# Designing a minibinder against a Mycolicibacterium iranicum protein

The target is the SMP-30/Gluconolactonase/LRE-like region domain-containing protein from Mycolicibacterium iranicum.

Target sequence: MIVESPGAHFDAAAIYDGKLYANNQHDDNVSVFDLAAETELDPIVDDAFSFPHGVDVSPNGILAVTNYGTSTVVLRDLP

Starting binder: SEEFVERVAKALLDTVREDYPELPEEIVEEFERRAREIARNQLRVMRREGKPSESEDEVVARVTEGAGAVARILLRELGVEVPPPQ

Modelled complex:
């Protein structure tokens, strides 16, 4: 899998430390993919996810996900 | 509390002012409205939990740590072109 168009393609995804984090609006989770190993990892699950839409990662490894369902934000430390 | 909403909005607004000092004021005002909306809804959710996992202070600290990521999401929703994270 090649991930090269971060602007348009990644409005619902972000890359941090070799992993891709993508919102899964239907399942209310965040899909995680290891880019070097080319494998999918266990998703990030949080009871607060509700129709997630925006995703970004800060340089210090904080995943931010906004929820359209509740107009809230979920923040998670990434490994 | 109303202090929580002000603290969350301030953390996000300060970040936008530092990182994007040349944004038009009308965009910053709309960003502030969206930031306050998120803060109010976050507080509402915390109150419904009955025994929230994080205090208001802990949430403010976490928002402050992730403010850059949150701010970029909100700016993109307003149609502002911002660089993706590395």
């Amino acid at each position: 899998m090649i991930v090269e168009s971060p602007g348009a393609h990644f409005d619902a995804a972000a890359i941090y430390d070799g992993k891709l984090y993508a919102n899964n609006q239907h399942d209310d989770n965040v899909s995680v993919f290891d880019l070097a190993a080319e494998t999918e990892l266990d998703p990030i699950v949080d009871d607060a996810f509700s129709f997630p839409h925006g995703v970004d990662v800060s340089p210090n490894g904080i995943l931010a996900v906004t929820n359209y369902g509740t107009s809230t934000v979920v923040l998670r430390d990434l490994p | 509390s109303e202090e929580f909403v002000e603290r969350v909005a301030k953390a996000l607004l300060d970040t936008v002012r530092e990182d994007y000092p040349e944004l038009p004021e009308e965009i910053v005002e709309e960003f502030e409205r969206r930031a306050r909306e998120i803060a109010r809804n976050q507080l509402r959710v915390m109150r419904r939990e009955g025994k929230p996992s994080e205090s208001e202070d802990e949430v403010v600290a976490r928002v402050t740590e992730g403010a850059g990521a949150v701010a970029r999401i909100l700016l993109r929703e307003l149609g502002v072109e911002v660089p993706p994270p590395q």

Every structure and binding effect described here is computed rather than measured.

## 1. R62->A, V70->L and P85->A

What happens when the binder takes R62->A and V70->L in helix 3, with P85->A in its tail? Predicted binding is about the same, so the starting design remains the reference, the best design so far. Binder position 62 loses its salt bridge to target D77 but still rests against target L75. The new leucine packs against target V73, while the tail eases away from target D56. Either the salt bridge matters little or the other replacements offset its loss.

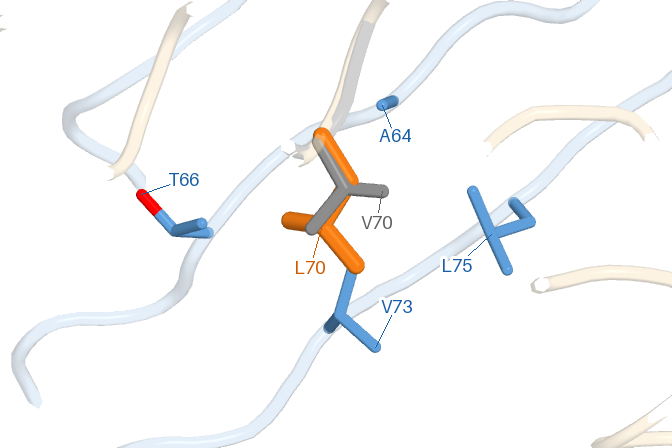
V70->L near target A64, T66, V73 and L75, with the old side chain gray, the new one orange and target residues blue. Each close-up shows one of several predicted models, with close polar atoms joined by dashes; the text follows the consensus of the predictions, so the two can differ.

## 2. Q42->I

How does helix 2 respond to Q42->I? Predicted binding is far weaker. The binder's glutamine lies against target T72 and hydrogen-bonds to the backbone of target V73. An isoleucine side chain cannot make that bond, a likely cause of the loss, although the variant cannot be placed reliably enough to check.

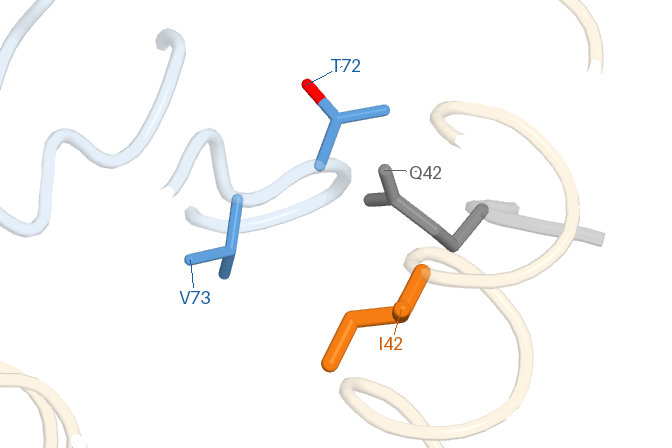
Q42->I beside target T72 and V73.

## 3. E37->N, Q42->N and A69->N

What about E37->N and Q42->N in helix 2, with A69->N in helix 3? The variant roughly matches the reference in silico and is not kept. Binder N37 only grazes target S71, as the glutamate does. Binder N42 preserves the bond to target V73, supporting the idea that an amide suits this position. Binder N69 adds hydrogen bonds to target D56 and I62, perhaps balanced by bonds lost elsewhere to target N60 and V57.

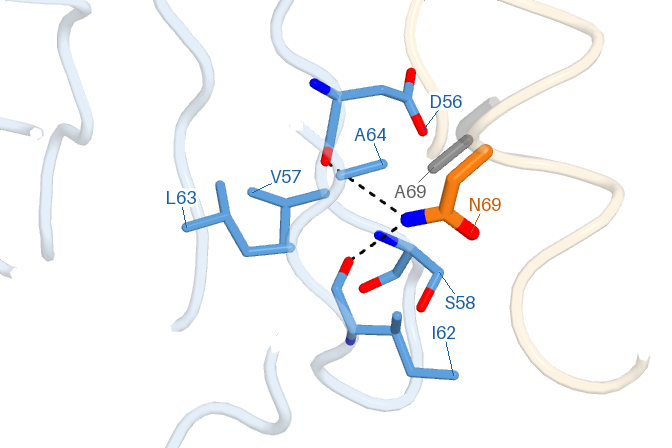
A69->N among target D56, S58, I62 and A64.

## 4. E65->L, P84->F and P85->Y

Where does E65->L in helix 3 lead, together with P84->F and P85->Y in the tail? Predicted binding is essentially unchanged, and the reference stays. Leucine removes a negative charge near target D77 while keeping the backbone bond to target N60. Neither ring finds much to hold: binder F84 skims target D11 and A13, and binder Y85 gives up proline's contact with target D56.

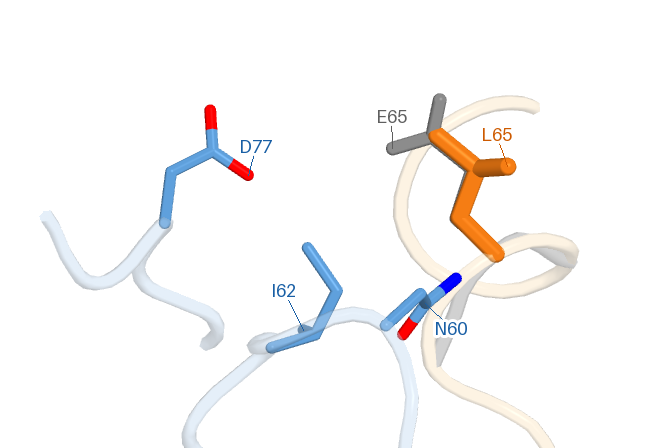
E65->L near target N60, I62 and D77.

## 5. R72->F, E77->N and Q86->L

What follows from R72->F and E77->N in helix 3, plus Q86->L at the binder's end? This variant underperforms badly in silico, with no dependable position on the target. In the reference, binder R72 forms a salt bridge with target D56 and bonds to the backbone of target V57, whereas binder E77 and Q86 make only glancing contact. Phenylalanine supplies neither charge nor a side-chain donor, making it the main suspect, though this step does not isolate it.

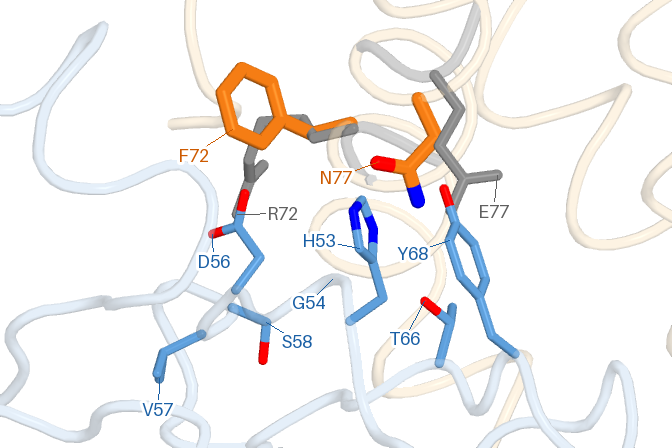
E77->N and R72->F, overlaid on the earlier design's pose, near target H53, D56, V57 and T66.

## 6. A69->D

How does A69->D fare alone in helix 3? Predicted binding is weaker. The binder's small alanine sits against target D56, V57 and S58. Aspartate gains a bond to the backbone of target S58 but brings its negative charge close to target D56, and binder R72 loses its packing there and its bond to target V57. Since neutral asparagine is tolerated among the replacements of step 3, repulsion seems a better explanation than size.

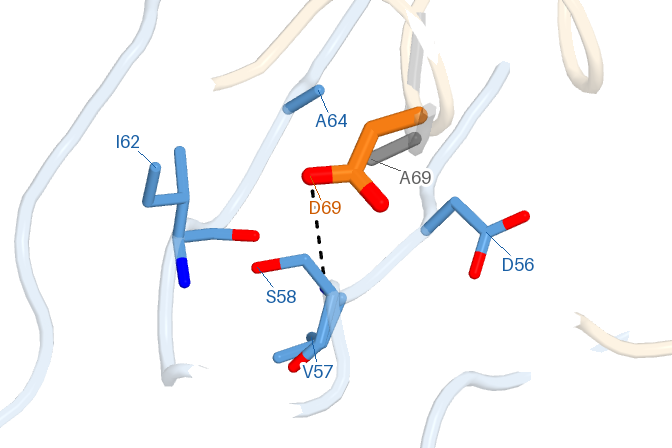
A69->D beside target D56, V57 and S58.

## 7. I73->T

One turn further along, what does I73->T do? It underperforms the reference in silico. Binder I73 covers a patch of target strands formed by G54, V55, D56, A64 and T66. Smaller, more polar threonine reaches only target V55 and D56. New contacts from helix 2 to target T70 and S71 apparently cannot make up for the reduced nonpolar coverage.

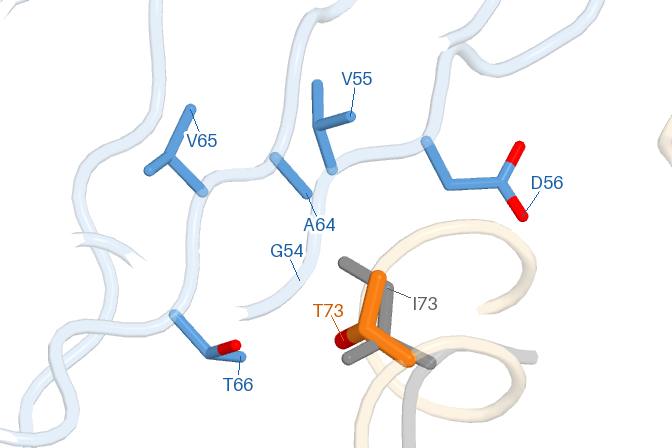
I73->T against target G54, V55, D56, A64 and T66.

## 8. R62->Y, I73->Y and Q86->W

What if helix 3 takes R62->Y and I73->Y, and the tail Q86->W? Predicted binding is much weaker, and the modelled complex is too uncertain to read. The replacements remove the arginine that pairs with target D77 and put a broad ring where isoleucine fits the target's strands. Poor fit is plausible, but no single replacement can be blamed from this step.

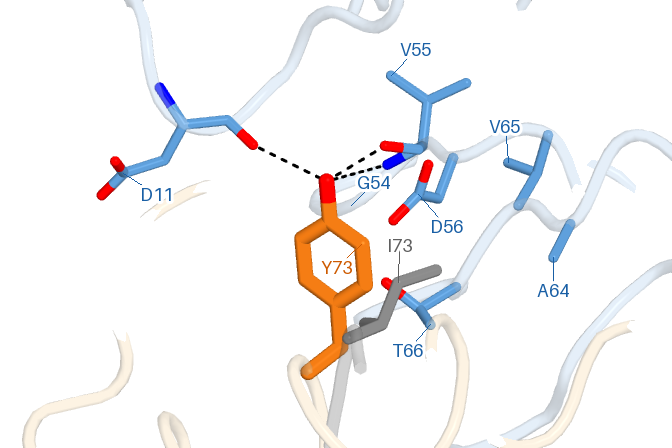
I73->Y near target G54, D56, A64 and T66.

## 9. V8->F

Over in helix 1, what comes of V8->F? Predicted binding is stronger, and this variant becomes the reference. Valine has no lasting contact with the target, and the larger phenylalanine just brushes target V73. So light a touch hardly explains the gain. The ring might also improve packing within the binder, but that is conjecture.

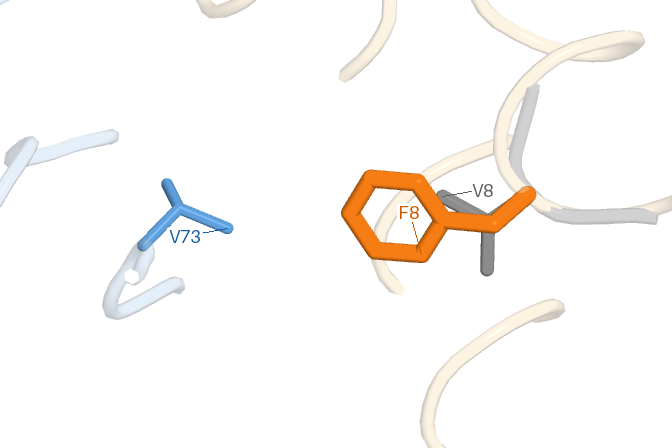
V8->F with target V73.

## 10. E18->R, E30->A, G68->Q and P85->A

How do E18->R in helix 1, E30->A in helix 2, G68->Q in helix 3 and P85->A in the tail work together? They outperform the reference in silico, and all are carried forward. Binder Q68 now packs against target P59, where glycine has no side chain to offer. Binder positions 18 and 30 stay off the interface, binder A85 touches it only lightly, and hydrogen bonds to target V57 and T66 disappear. The glutamine may contribute, but the credit belongs to the set.

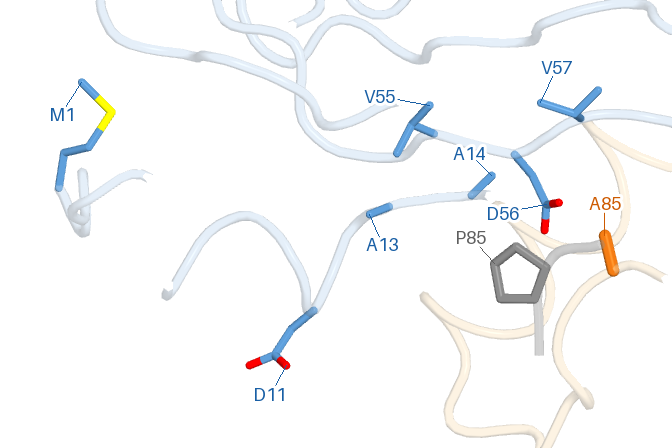
P85->A near target A13, A14, D56 and V57.

## 11. I38->S, N41->T and R72->I

What should we expect of I38->S and N41->T in helix 2, with R72->I in helix 3? Predicted binding is far weaker, and no trustworthy arrangement emerges. In the reference, binder I38 and N41 lie along the target strand from S71 to V73, while binder R72 pairs with target D56. Serine offers less nonpolar surface and isoleucine has no charge, so both helices probably lose support.

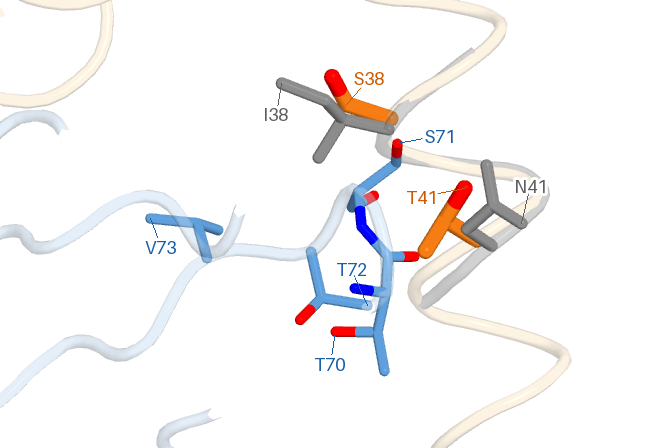
I38->S and N41->T, overlaid on the earlier design's pose, beside target T70 to V73.

## 12. I38->L, E56->A and E81->P

And if the binder takes I38->L in helix 2, E56->A in helix 3 and E81->P in the tail? The variant outperforms the reference in silico and takes its place. Leucine keeps the nonpolar contact with target T72 and V73, while the other replaced residues stay clear of the target. Elsewhere, binder V45 now meets target T72, and binder R72 and R76 bond to the target backbone at V57 and V55, respectively. This suggests a better seating of the helices, without showing which replacement causes it.

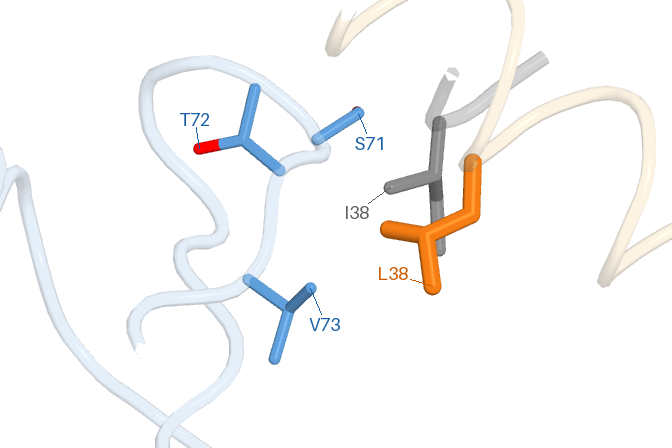
I38->L beside target S71, T72 and V73.

## 13. I73->A, P81->V and A85->V

What is the effect of I73->A in helix 3, with P81->V and A85->V in the tail? Predicted binding is much weaker. Binder A73 retains only target G54 and V55 from isoleucine's patch. In the current reference, the backbone of binder A85 bonds to target I15 and D56; valine loses those bonds and lies against target P59 instead. Either loss could matter, and new packing elsewhere does not compensate.

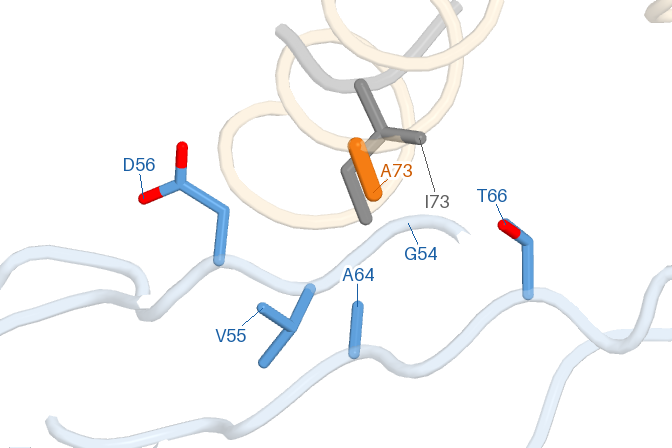
I73->A near target G54, V55, D56, A64 and T66.

## 14. P81->I

What does the tail replacement P81->I do by itself? It underperforms in silico. Neither residue holds steadily to the target, yet binder P84 leaves target A14, binder A85 loses its backbone pairing with target I15, and binder R76 loses its bond to target V55. Proline restricts backbone motion, so it may hold the tail in a shape that lets its neighbours reach the target.

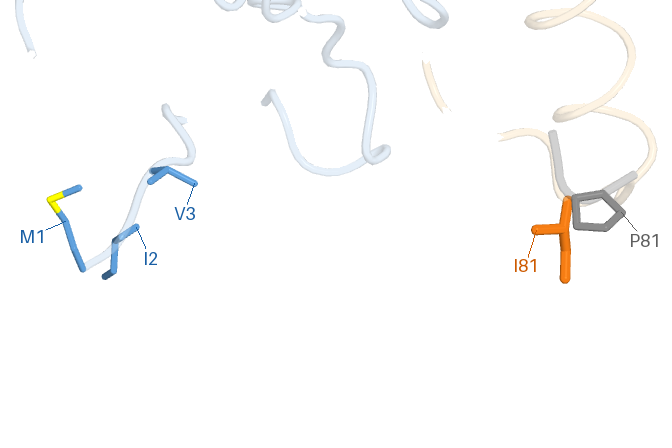
P81->I with target M1, I2 and V3.

## 15. I73->Y

How does I73->Y behave in helix 3 without other replacements? Predicted binding is far weaker. Tyrosine contacts target G54 and T66 but no longer packs against target V55, D56 or A64, and binder R72 and R76 both lose contacts. Taken with threonine and alanine, this suggests that the patch favors isoleucine's size and shape over both smaller side chains and a large, flat ring.

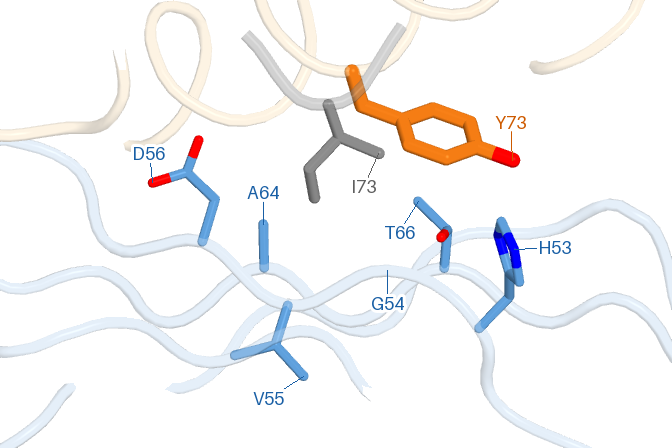
I73->Y among target G54, V55, D56, A64 and T66.

## 16. N41->Y, G66->V and G79->R

What results from N41->Y in helix 2, G66->V in helix 3 and G79->R in the following loop? The variant underperforms by a wide margin in silico, and its placement is unresolved. In the reference, binder N41 rests on target S71, and binder G66 lies just within reach of target S58, I62 and L75. Larger residues could crowd either spot, and losing binder G79 could alter the loop, but these causes cannot be separated.

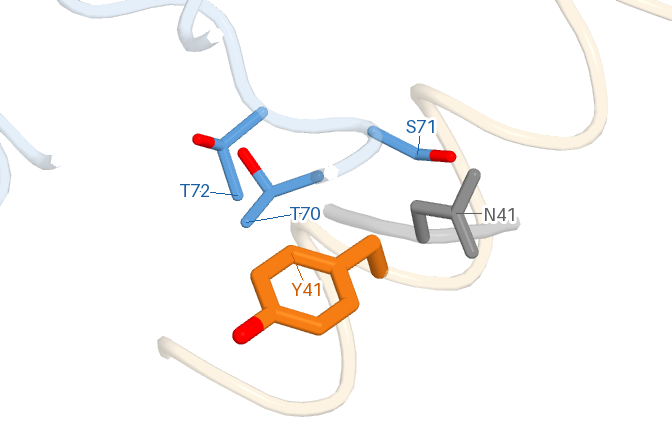
N41->Y beside target T70, S71 and T72.

## 17. N41->E

How does N41->E in helix 2 compare with the reference? Predicted binding is weaker. Glutamate, longer and negatively charged, touches target S71 just as asparagine does. The visible losses are in the binder's tail, which releases target A14 and its backbone bond to target I15. The local contacts do not explain this result.

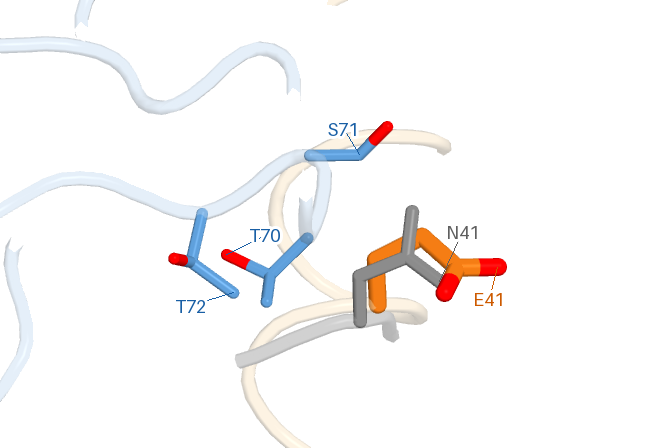
N41->E beside target T70, S71 and T72.

## What does this target want from a binder?

The best design comes from step 12, and its predicted binding is far stronger than that of the start. It carries V8->F, E18->R, E30->A, I38->L, E56->A, G68->Q, E81->P and P85->A.

Final binder: SEEFVERFAKALLDTVRRDYPELPEEIVEAFERRARELARNQLRVMRREGKPSESADEVVARVTEGAQAVARILLRELGVPVPPAQ

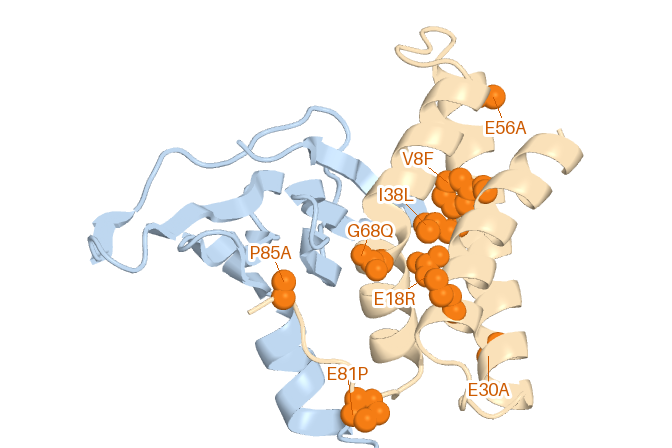
The whole final complex, with the target pale blue, the binder pale orange and side chains that differ from the start as orange spheres.

The predictions favor a binder whose helix 3 lies across the strands around target D56. That means isoleucine at binder position 73, arginines at 72 and 76 to pair with the target's aspartate and nearby backbone, and a small, uncharged residue at 69. Binder Q68 extends the surface to target P59, while binder R62 and V63 cover target L75.

Along the target strand from S71 to V73, the favored binder has an aliphatic residue such as leucine at 38, asparagine at 41 and an amide at 42, with V45 adding packing. The predictions also favor phenylalanine at binder position 8 and proline at 81, which may help binder P84 and A85 meet target A14 and I15.

In the binder, they argue against a smaller residue or tyrosine at 73, acidic residues at 69 or 41, and isoleucine at 42 or 81. Removing binder R72 or enlarging binder G66 also looks risky, although that evidence comes only from combined replacements.